# Antibody recognition of tail completion protein gp17

The target is tail completion protein gp17 from Bradyrhizobium.

Target sequence: MKDLRPALRAFLLSDMAIASVVDGARVYPQRMPQGEAGASVVYTRVSGEGDYTMQGPSGFVRTRFQIDAWASTADAATVLANLIKDRLDGYRGVMGEDADAITVHGVFIAAEREDFDEAAKLHRSGRDYIIHHIEL

Starting antibody Fv, numbered sequentially along each chain: VH: EVKLEESGAELVRPGASVTLSCAASGYTLTKYALHWVKQPPVGGLEWIGTLFAVFNVAAYNQNFKGRATLTADKSSSTAYMELRSLTSEDSAVYYCTRPRDRPPGQPSSMEMAYWGQGTSVTVSS VL: DIQMTQSPSSLSASLGGKVTITCQSSQDINGTLGWYQHKPGKGPRLLIHYASNLEPDIPSRFSGSGSGRDYSFSISNLEPEDTATYYCLQSYQFPLTFGAGTKLELK

Predicted structure:
């Protein structure tokens, strides 16, 4: 299965509101860098399911991501999480650029979470997204 | 009902500063971006900048960077634009405007759906 | 920065007629374009979002189409109230940029 992470990151950063909030850069795979205090997005690939035919893979994939918004206040984390939701929820089209481009047939929300990390002094607001796509 | 109520007309001298206000009601100011737009007496509309109040972050048109400052007071649900070092070229009507509501499944956009009534600024020698 | 080339700069048309206004962006904006009506003494009004979707309460005689870099806006069955200046706006990326505007006059 093709790695959707470059496409997802590029897609999120191509949104003006998200890019402004994360200073064009604070969209991280798996973990924030230690000491990061700015509003940030963390995405983690949780699972992927490919579909198969008698002739091999059909190219249809369902990939689950945890996508978390982190910020210094709960309100800011919630707003960033909602910007991400507005970007992703129900999306159909091309995601990513050039060789990383993926055709997406739909995006659905599967779970939501909120908490506070005492060590980092940051609030989290996050959702799991199921991305239906085609690999070519 | 979403409403954006702007401050009244301003008459100012060249070199001075002005602060325009945009009072928001019918929605939570921190939930949406807020744009500022210039309408000169002659010529077309020009985007000045966009405020993301909850983050205290703004994006600016380069033509206004260093002269314009966008802020908000969350407790009064009021956004502000300070425009400094005024010249006659700054004589215009200034609008605050908010993006449309986005139904689930629609693409993201920053399209300007809700408009204030405009504030006229006249810079006279 | 994305430049929006709007044509024509002005139009004169008859009641009941049809007009078409175009905007071309300097790069692909993926349909992220709105059409606005601006009348003297009033604030601008969003008519069409995302290239082709009418806002609530906008008559169906207004229409928009296009993709990529090339966008069109039309008004059919022209009425006297349609006298205004019309703008396109790309909201694909900062800085947000308007077309230069098209002044429509009815005879």
């Amino acid at each position: 299965m093709k790695d959707l992470r470059p496409a997802l990151r590029a897609f999120l950063l191509s949104d003006m509101a998200i890019a402004s909030v994360v200073d064009g850069a604070r969209v991280y795979p798996q973990r924030m860098p230690q000491g990061e205090a700015g509003a940030s997005v963390v995405y983690t690939r949780v699972s992927g399911e490919g579909d198969y035919t008698m002739q091999g893979p059909s190219g249809f994939v369902r990939t689950r991501f945890q996508i978390d918004a982190w910020a210094s206040t709960a309100d800011a984390a919630t707003v960033l999480a909602n910007l991400i939701k507005d970007r992703l929820d129900g999306y159909r089209g091309v995601m990513g650029e050039d060789a990383d481009a993926i055709t997406v047939h739909g995006v659905f929300i599967a779970a939501e979470r909120e908490d506070f990390d005492e060590a980092a002094k940051l609030h989290r607001s996050g959702r799991d997204y199921i991305i239906h796509h085609i690999e070519l | 009902e979403v409403k954006l109520e702007e401050s009244g007309a301003e008459l100012v001298r060249p070199g001075a500063s002005v602060t325009l206000s945009c009072a928001a009601s019918g929605y939570t100011l921190t939930k949406y971006a807020l744009h500022w737009v210039k309408q000169p007496p002659v010529g077309g509309l020009e985007w000045i900048g966009t405020l993301f109040a909850v983050f205290n972050v703004a994006a600016y048109n380069q033509n206004f960077k260093g002269r314009a400052t966008l802020t908000a007071d969350k407790s009064s649900s009021t956004a502000y634009m300070e425009l400094r070092s005024l010249t006659s070229e700054d004589s215009a009507v200034y609008y605050c405007t908010r993006p449309r509501d986005r139904p689930p499944g629609q693409p993201s956009s920053m399209e300007m759906a809700y408009w204030g009534q405009g504030t006229s600024v006249t810079v006279s020698s | 920065d994305i430049q929006m080339t709007q044509s024509p700069s002005s139009l004169s048309a008859s009641l009941g007629g049809k007009v078409t206004i175009t905007c071309q962006s300097s790069q692909d904006i993926n349909g992220t374009l709105g059409w606005y009506q601006h009348k003297p003494g009033k604030g601008p009004r969003l008519l069409i979002h995302y290239a082709s979707n009418l806002e609530p309460d906008i008559p169906s005689r207004f229409s928009g189409s296009g993709s990529g870099r090339d966008y069109s806006f039309s008004i059919s069955n022209l009425e006297p109230e349609d006298t205004a200046t019309y703008y396109c706006l790309q909201s694909y990326q900062f800085p947000l940029t308007f077309g230069a505007g098209t002044k429509l006059e009815l005879k």

All structures and outcomes here come from computed predictions, not from measurements of binding.

## The heavy-chain loops CDR-H2 and CDR-H3

The first mutant combines heavy F55L, S108N and M110L, and is expected to be a far weaker binder than the starting design, which serves as the reference until a mutant improves on it. In the reference, heavy F55 of CDR-H2 nestles among target V21, A39, A76, V79 and L80. In CDR-H3, heavy S108 hydrogen-bonds to the backbone of target D86, and heavy M110 rests against target M16. The mutant cannot be placed reliably on the target, so its contacts are unknown, and this comparison cannot assign the loss to any one mutation.

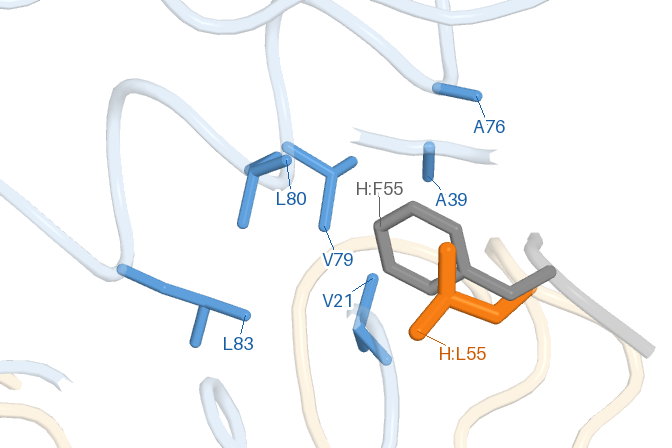
Heavy F55L near target V21, A39, A76, V79, L80 and L83, with the mutant laid onto the reference pose, the old side chain in gray, the new one in orange and target residues in blue. Dashes in these pictures mark polar contacts in a single prediction; some don't hold up in repeat predictions, and the text doesn't count them.

With heavy F55V alone, predicted affinity decreases sharply. The phenylalanine ring covers a nonpolar patch formed mostly by helical residues of the target, whereas the valine mutant has no dependable binding geometry. Valine is hydrophobic too, but it is short and branches close to the backbone, so it probably cannot span the same surface.

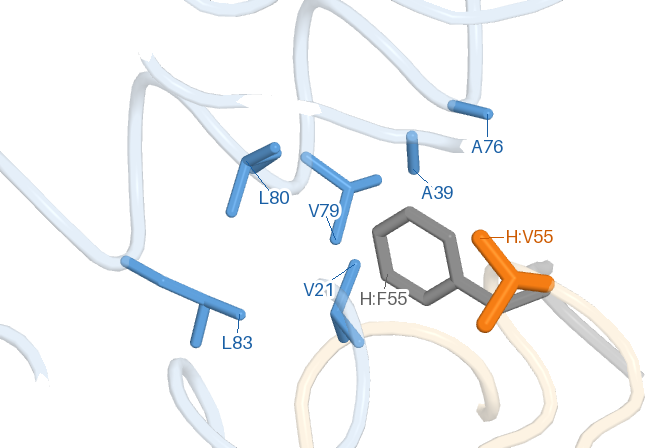
Heavy F55V with target V21, A39, A76, V79, L80 and L83.

Heavy V54P and V57L, together with light S91G, are predicted to diminish binding. In CDR-H2, heavy V54 lies against target D75, A76 and V79, and proline gives up the contact with D75. Leucine at heavy 57 turns a glancing contact with target S20 into a fuller one, while light 91 in CDR-L3 only grazes target M16 as either serine or glycine. Heavy R102 also gains a salt bridge to target D15. Proline restricts a backbone and glycine loosens it, so altered loop shape may outweigh these gains, although no mutation is tested separately.

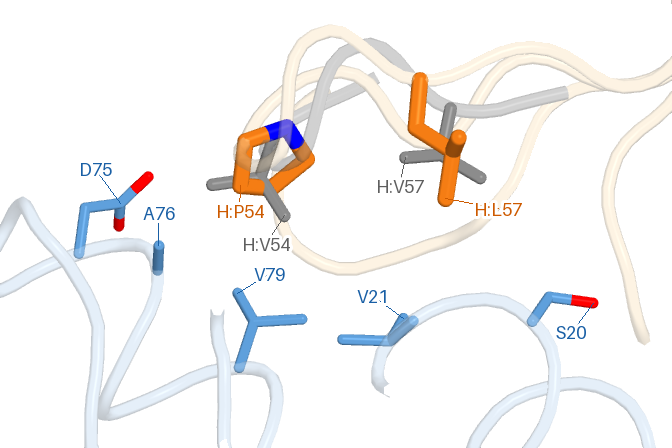
Heavy V54P and V57L with target S20, V21, D75, A76 and V79.

For heavy S108V, computed binding goes down steeply. The serine hydrogen-bonds to the backbone of target D86, and with valine the complex becomes too uncertain to read contacts from. Valine has no hydroxyl and adds bulk beside the main chain, so the likely cost is a lost hydrogen bond, crowding of CDR-H3, or both.

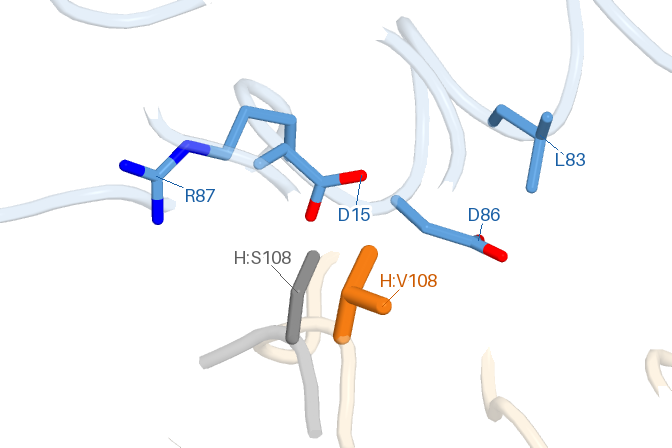
Heavy S108V laid onto the reference pose, with target D15, L83, D86 and R87.

Heavy F55L on its own is expected to be a much weaker binder. The ring's contacts with the nonpolar patch again give way to an uncertain placement. This mutation would be enough to account for the first mutant's loss, which leaves the effects of heavy S108N and M110L there unresolved. Since neither leucine nor valine substitutes for heavy F55, the patch appears to need the reach and flat face of the ring as well as its hydrophobicity.

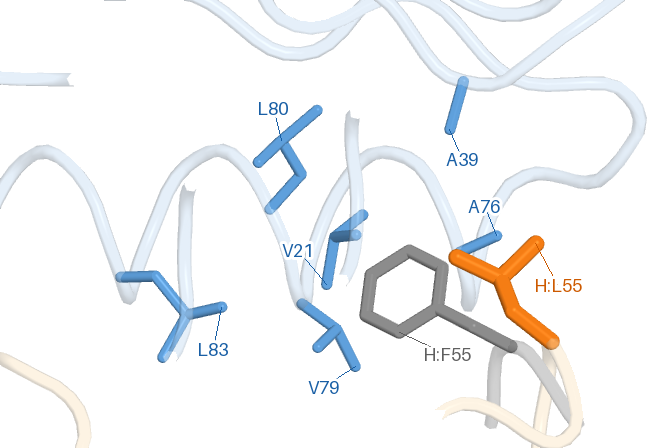
Heavy F55L with target V21, A39, A76, V79, L80 and L83.

When heavy F52M is introduced in CDR-H2, predicted binding is reduced. The phenylalanine sits against target A17 and S20, while methionine meets target V21 instead. Heavy S108 picks up a backbone hydrogen bond with target D15 and a contact with target A17, but these do not make up the difference. A flexible chain may brace this helix less well than a rigid ring. The starting design remains the reference.

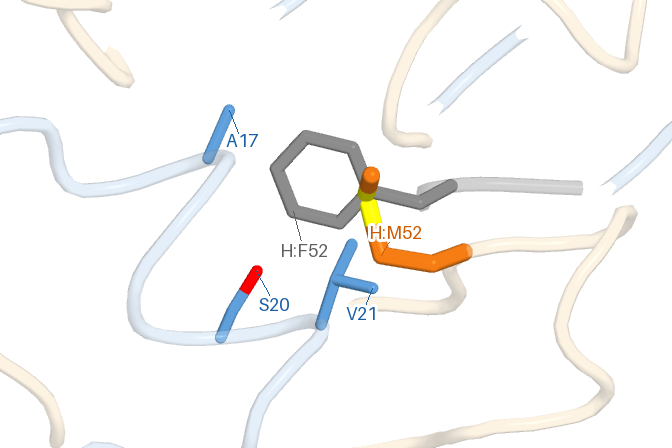
Heavy F52M with target A17, S20 and V21.

## CDR-L3 and CDR-H1 beside the target helices

Light F94Y is predicted to boost binding. The phenylalanine, in CDR-L3, leans on target M16. Tyrosine preserves that contact and adds hydrogen bonds to target S20 and the backbone of target M16, and elsewhere heavy R102 gains a hydrogen bond to the backbone of target D86. The benefit plausibly comes from keeping the ring while placing a hydroxyl where polar partners are within reach. This mutant becomes the reference.

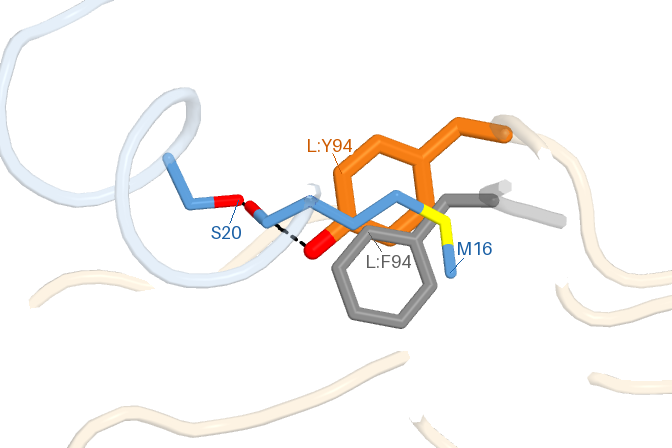
Light F94Y with target M16 and S20.

With heavy K31Y in CDR-H1, predicted affinity increases. The lysine makes no lasting contact with the target, whereas tyrosine reaches target V79, a residue also engaged by heavy V54 and F55. In addition, heavy F52 gains a contact with target V21, and the framework residue heavy K74 forms a salt bridge with target D75. A broad ring probably suits this nonpolar surface better than a mobile, charged side chain. The mutation joins light F94Y in the reference.

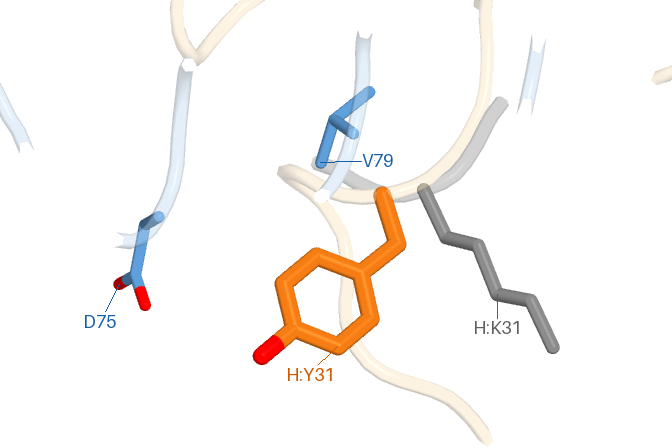
Heavy K31Y with target D75 and V79.

## Around target M16, A17 and S20

For heavy M110L combined with light T32F and L96F, predicted binding is greatly reduced. In the reference, heavy M110 and light L96 both press against target M16. In the mutant the antibody shifts: heavy L110 only skims target A17, L83 and D86, and light F96 has no persistent contact. Light 32, in CDR-L1, does not engage the target before or after.

Heavy K74 loses its salt bridge to target D75, and heavy R102 loses a hydrogen bond to the backbone of target D89, though it also moves away from the like charge of target K85. Releasing target M16 is a plausible cause of the decline, but the mutation responsible is not isolated, and none of the three is kept.

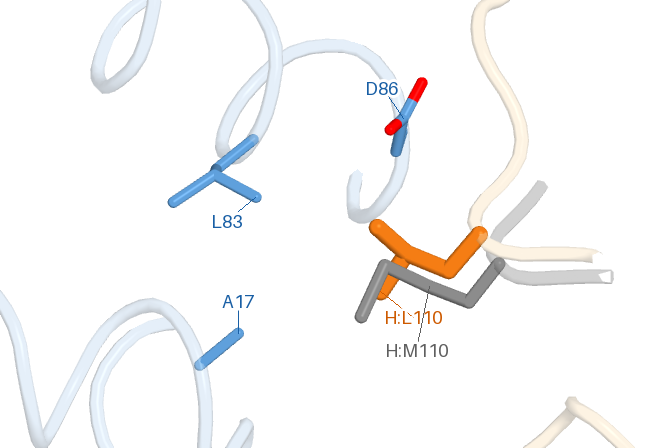
Heavy M110L with target A17, L83 and D86, the old binder laid onto the new pose.

For heavy A33F, Q106G and M110L together, predicted binding is improved. Alanine at heavy 33, in CDR-H1, has no stable contact, while phenylalanine extends to target A17 and S20. Heavy L110 holds target M16 as the methionine does, and heavy 106 in CDR-H3 stays in marginal contact with target D86.

The pose shifts here too. Heavy F52 leaves target A17 and S20 and gains target V79, heavy Y31 now lies against target D75 and hydrogen-bonds to it, and heavy R102 is no longer close to target K85. The new ring is an attractive explanation, since it covers the helix surface that heavy F52 vacates, but the credit belongs to the set. All three mutations pass into the reference.

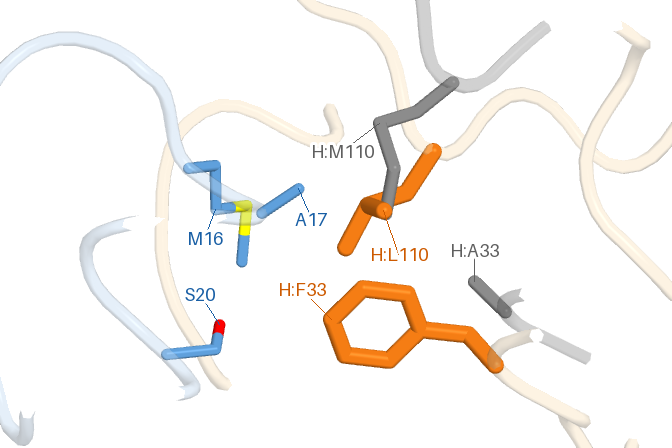
Heavy M110L and A33F with target M16, A17 and S20.

Heavy V57T is predicted to diminish binding severely. Valine and threonine have nearly the same shape, and at this CDR-H2 position each only brushes target S20. The contacts do not explain so large an effect, and valine stays.

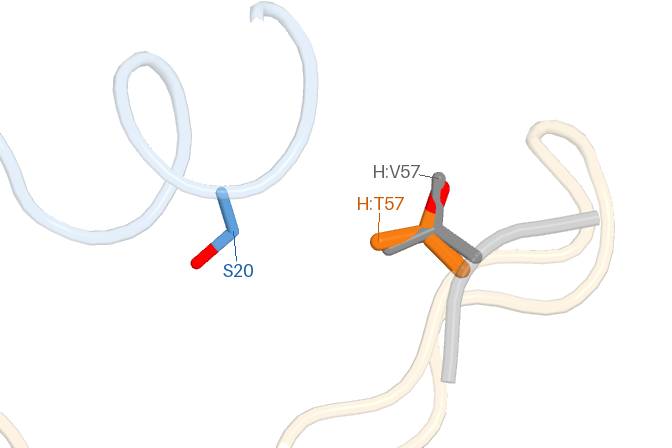
Heavy V57T with target S20.

With heavy L110A, computed binding goes down by a wide margin. Leucine lies against target M16, whereas alanine keeps no consistent contact with the target. Methionine and leucine can both reach that nonpolar side chain from CDR-H3, so the likely problem is that alanine is too short. Leucine is retained.

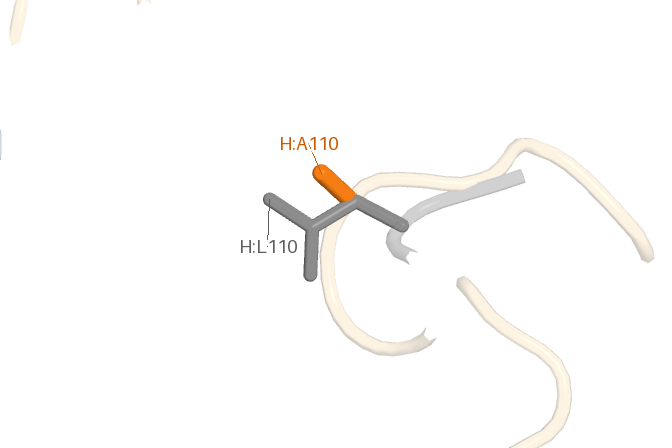
Heavy L110A, the old binder laid onto the new pose, with no target residue close enough to be drawn.

## The light-chain loops CDR-L2 and CDR-L3

Light N53R leaves predicted binding essentially unchanged. Neither asparagine nor arginine at this CDR-L2 position makes sustained contact with the target, so the added length and positive charge apparently find no partner. The mutation is not carried forward.

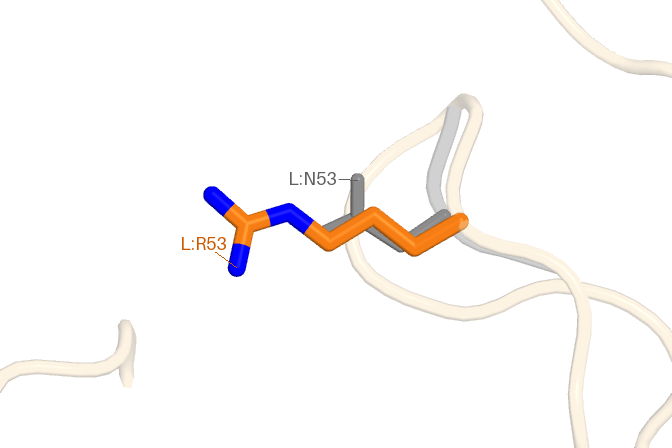
Light N53R, with no target residue close enough to be drawn.

The light Y94I mutant is expected to be a weaker binder. In the reference, tyrosine rests on target M16 and hydrogen-bonds to target S20. Isoleucine cannot offer that hydrogen bond and makes only slight contact with the methionine. Taken with the earlier comparison against phenylalanine, this suggests that the site favors a ring carrying a hydroxyl over a purely nonpolar side chain. Tyrosine stays.

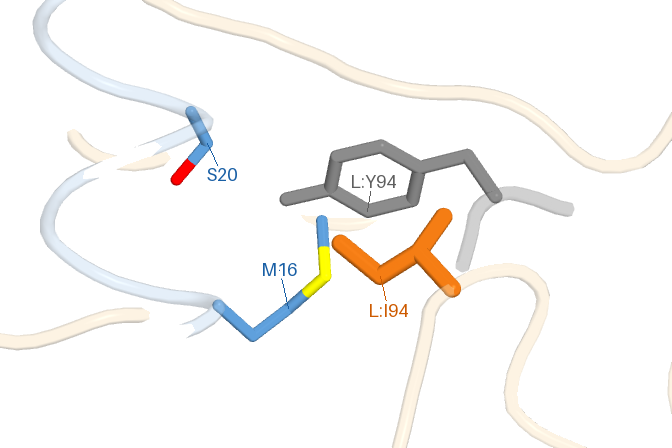
Light Y94I with target M16 and S20.

With light L96F in CDR-L3, predicted affinity is about the same, and the reference keeps its leucine. Both side chains sit against target M16, so the larger ring seems to fit without adding anything. Thus light L96F and heavy M110L can coexist in this background. The large loss seen when they accompany light T32F may stem from that mutation or from the different surrounding residues, and the mutants do not distinguish these possibilities.

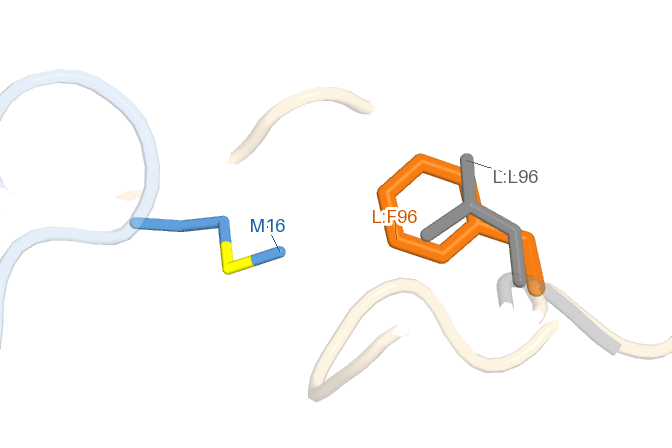
Light L96F with target M16.

## The assembled interface

The best design carries heavy K31Y, A33F, Q106G and M110L together with light F94Y. It is expected to be a far stronger binder than the starting design, and its interface is modelled with confidence.

Final sequence: VH: EVKLEESGAELVRPGASVTLSCAASGYTLTYYFLHWVKQPPVGGLEWIGTLFAVFNVAAYNQNFKGRATLTADKSSSTAYMELRSLTSEDSAVYYCTRPRDRPPGGPSSLEMAYWGQGTSVTVSS VL: DIQMTQSPSSLSASLGGKVTITCQSSQDINGTLGWYQHKPGKGPRLLIHYASNLEPDIPSRFSGSGSGRDYSFSISNLEPEDTATYYCLQSYQYPLTFGAGTKLELK

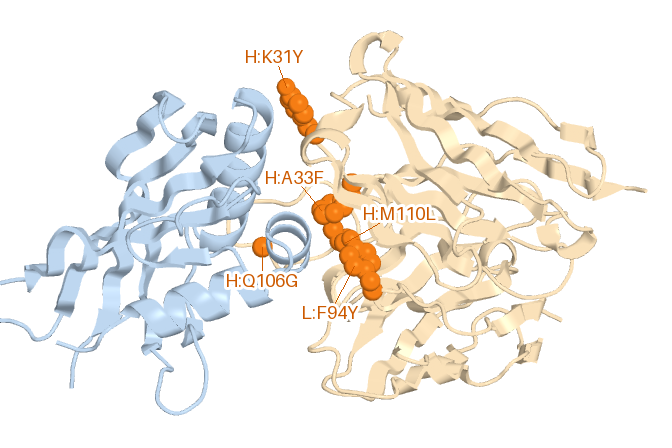
The whole final complex, with the target in pale blue, the binder in pale orange and the side chains that differ from the start as orange spheres.

The predictions favor aromatic coverage of the target's helical surface. Heavy F55 occupies the patch of target V21, A39, A76, V79 and L80. Beside it, heavy F52 meets target V21, V79 and L83, while heavy V54 and Y31 lie against target D75 and V79, the tyrosine also hydrogen-bonding to the aspartate. Heavy F33 extends the coverage to target A17 and S20, although its benefit is seen only in combination.

Around target M16, they favor sizeable nonpolar side chains: leucine or methionine at heavy 110, and leucine or phenylalanine at light 96. Tyrosine is preferred at light 94, where it can also hydrogen-bond to target S20.

Polar contacts with the target's aspartates complete the modelled interface. Heavy K74 pairs with target D75, and heavy R102 with target D15, despite lying near the like charge of target R87. Heavy G105 makes backbone hydrogen bonds with target D86 and D89, and the small, polar heavy S108 now hydrogen-bonds to target D15 and the backbone of target M16.

The predictions disfavor leucine or valine at heavy 55, methionine at heavy 52, valine at heavy 108, alanine at heavy 110 and isoleucine at light 94. They also strongly prefer valine to threonine at heavy 57, for reasons the contacts do not reveal. Overall, they favor keeping the existing rings and adding side chains that reach uncovered nonpolar surface, with a hydroxyl where the target offers it a partner.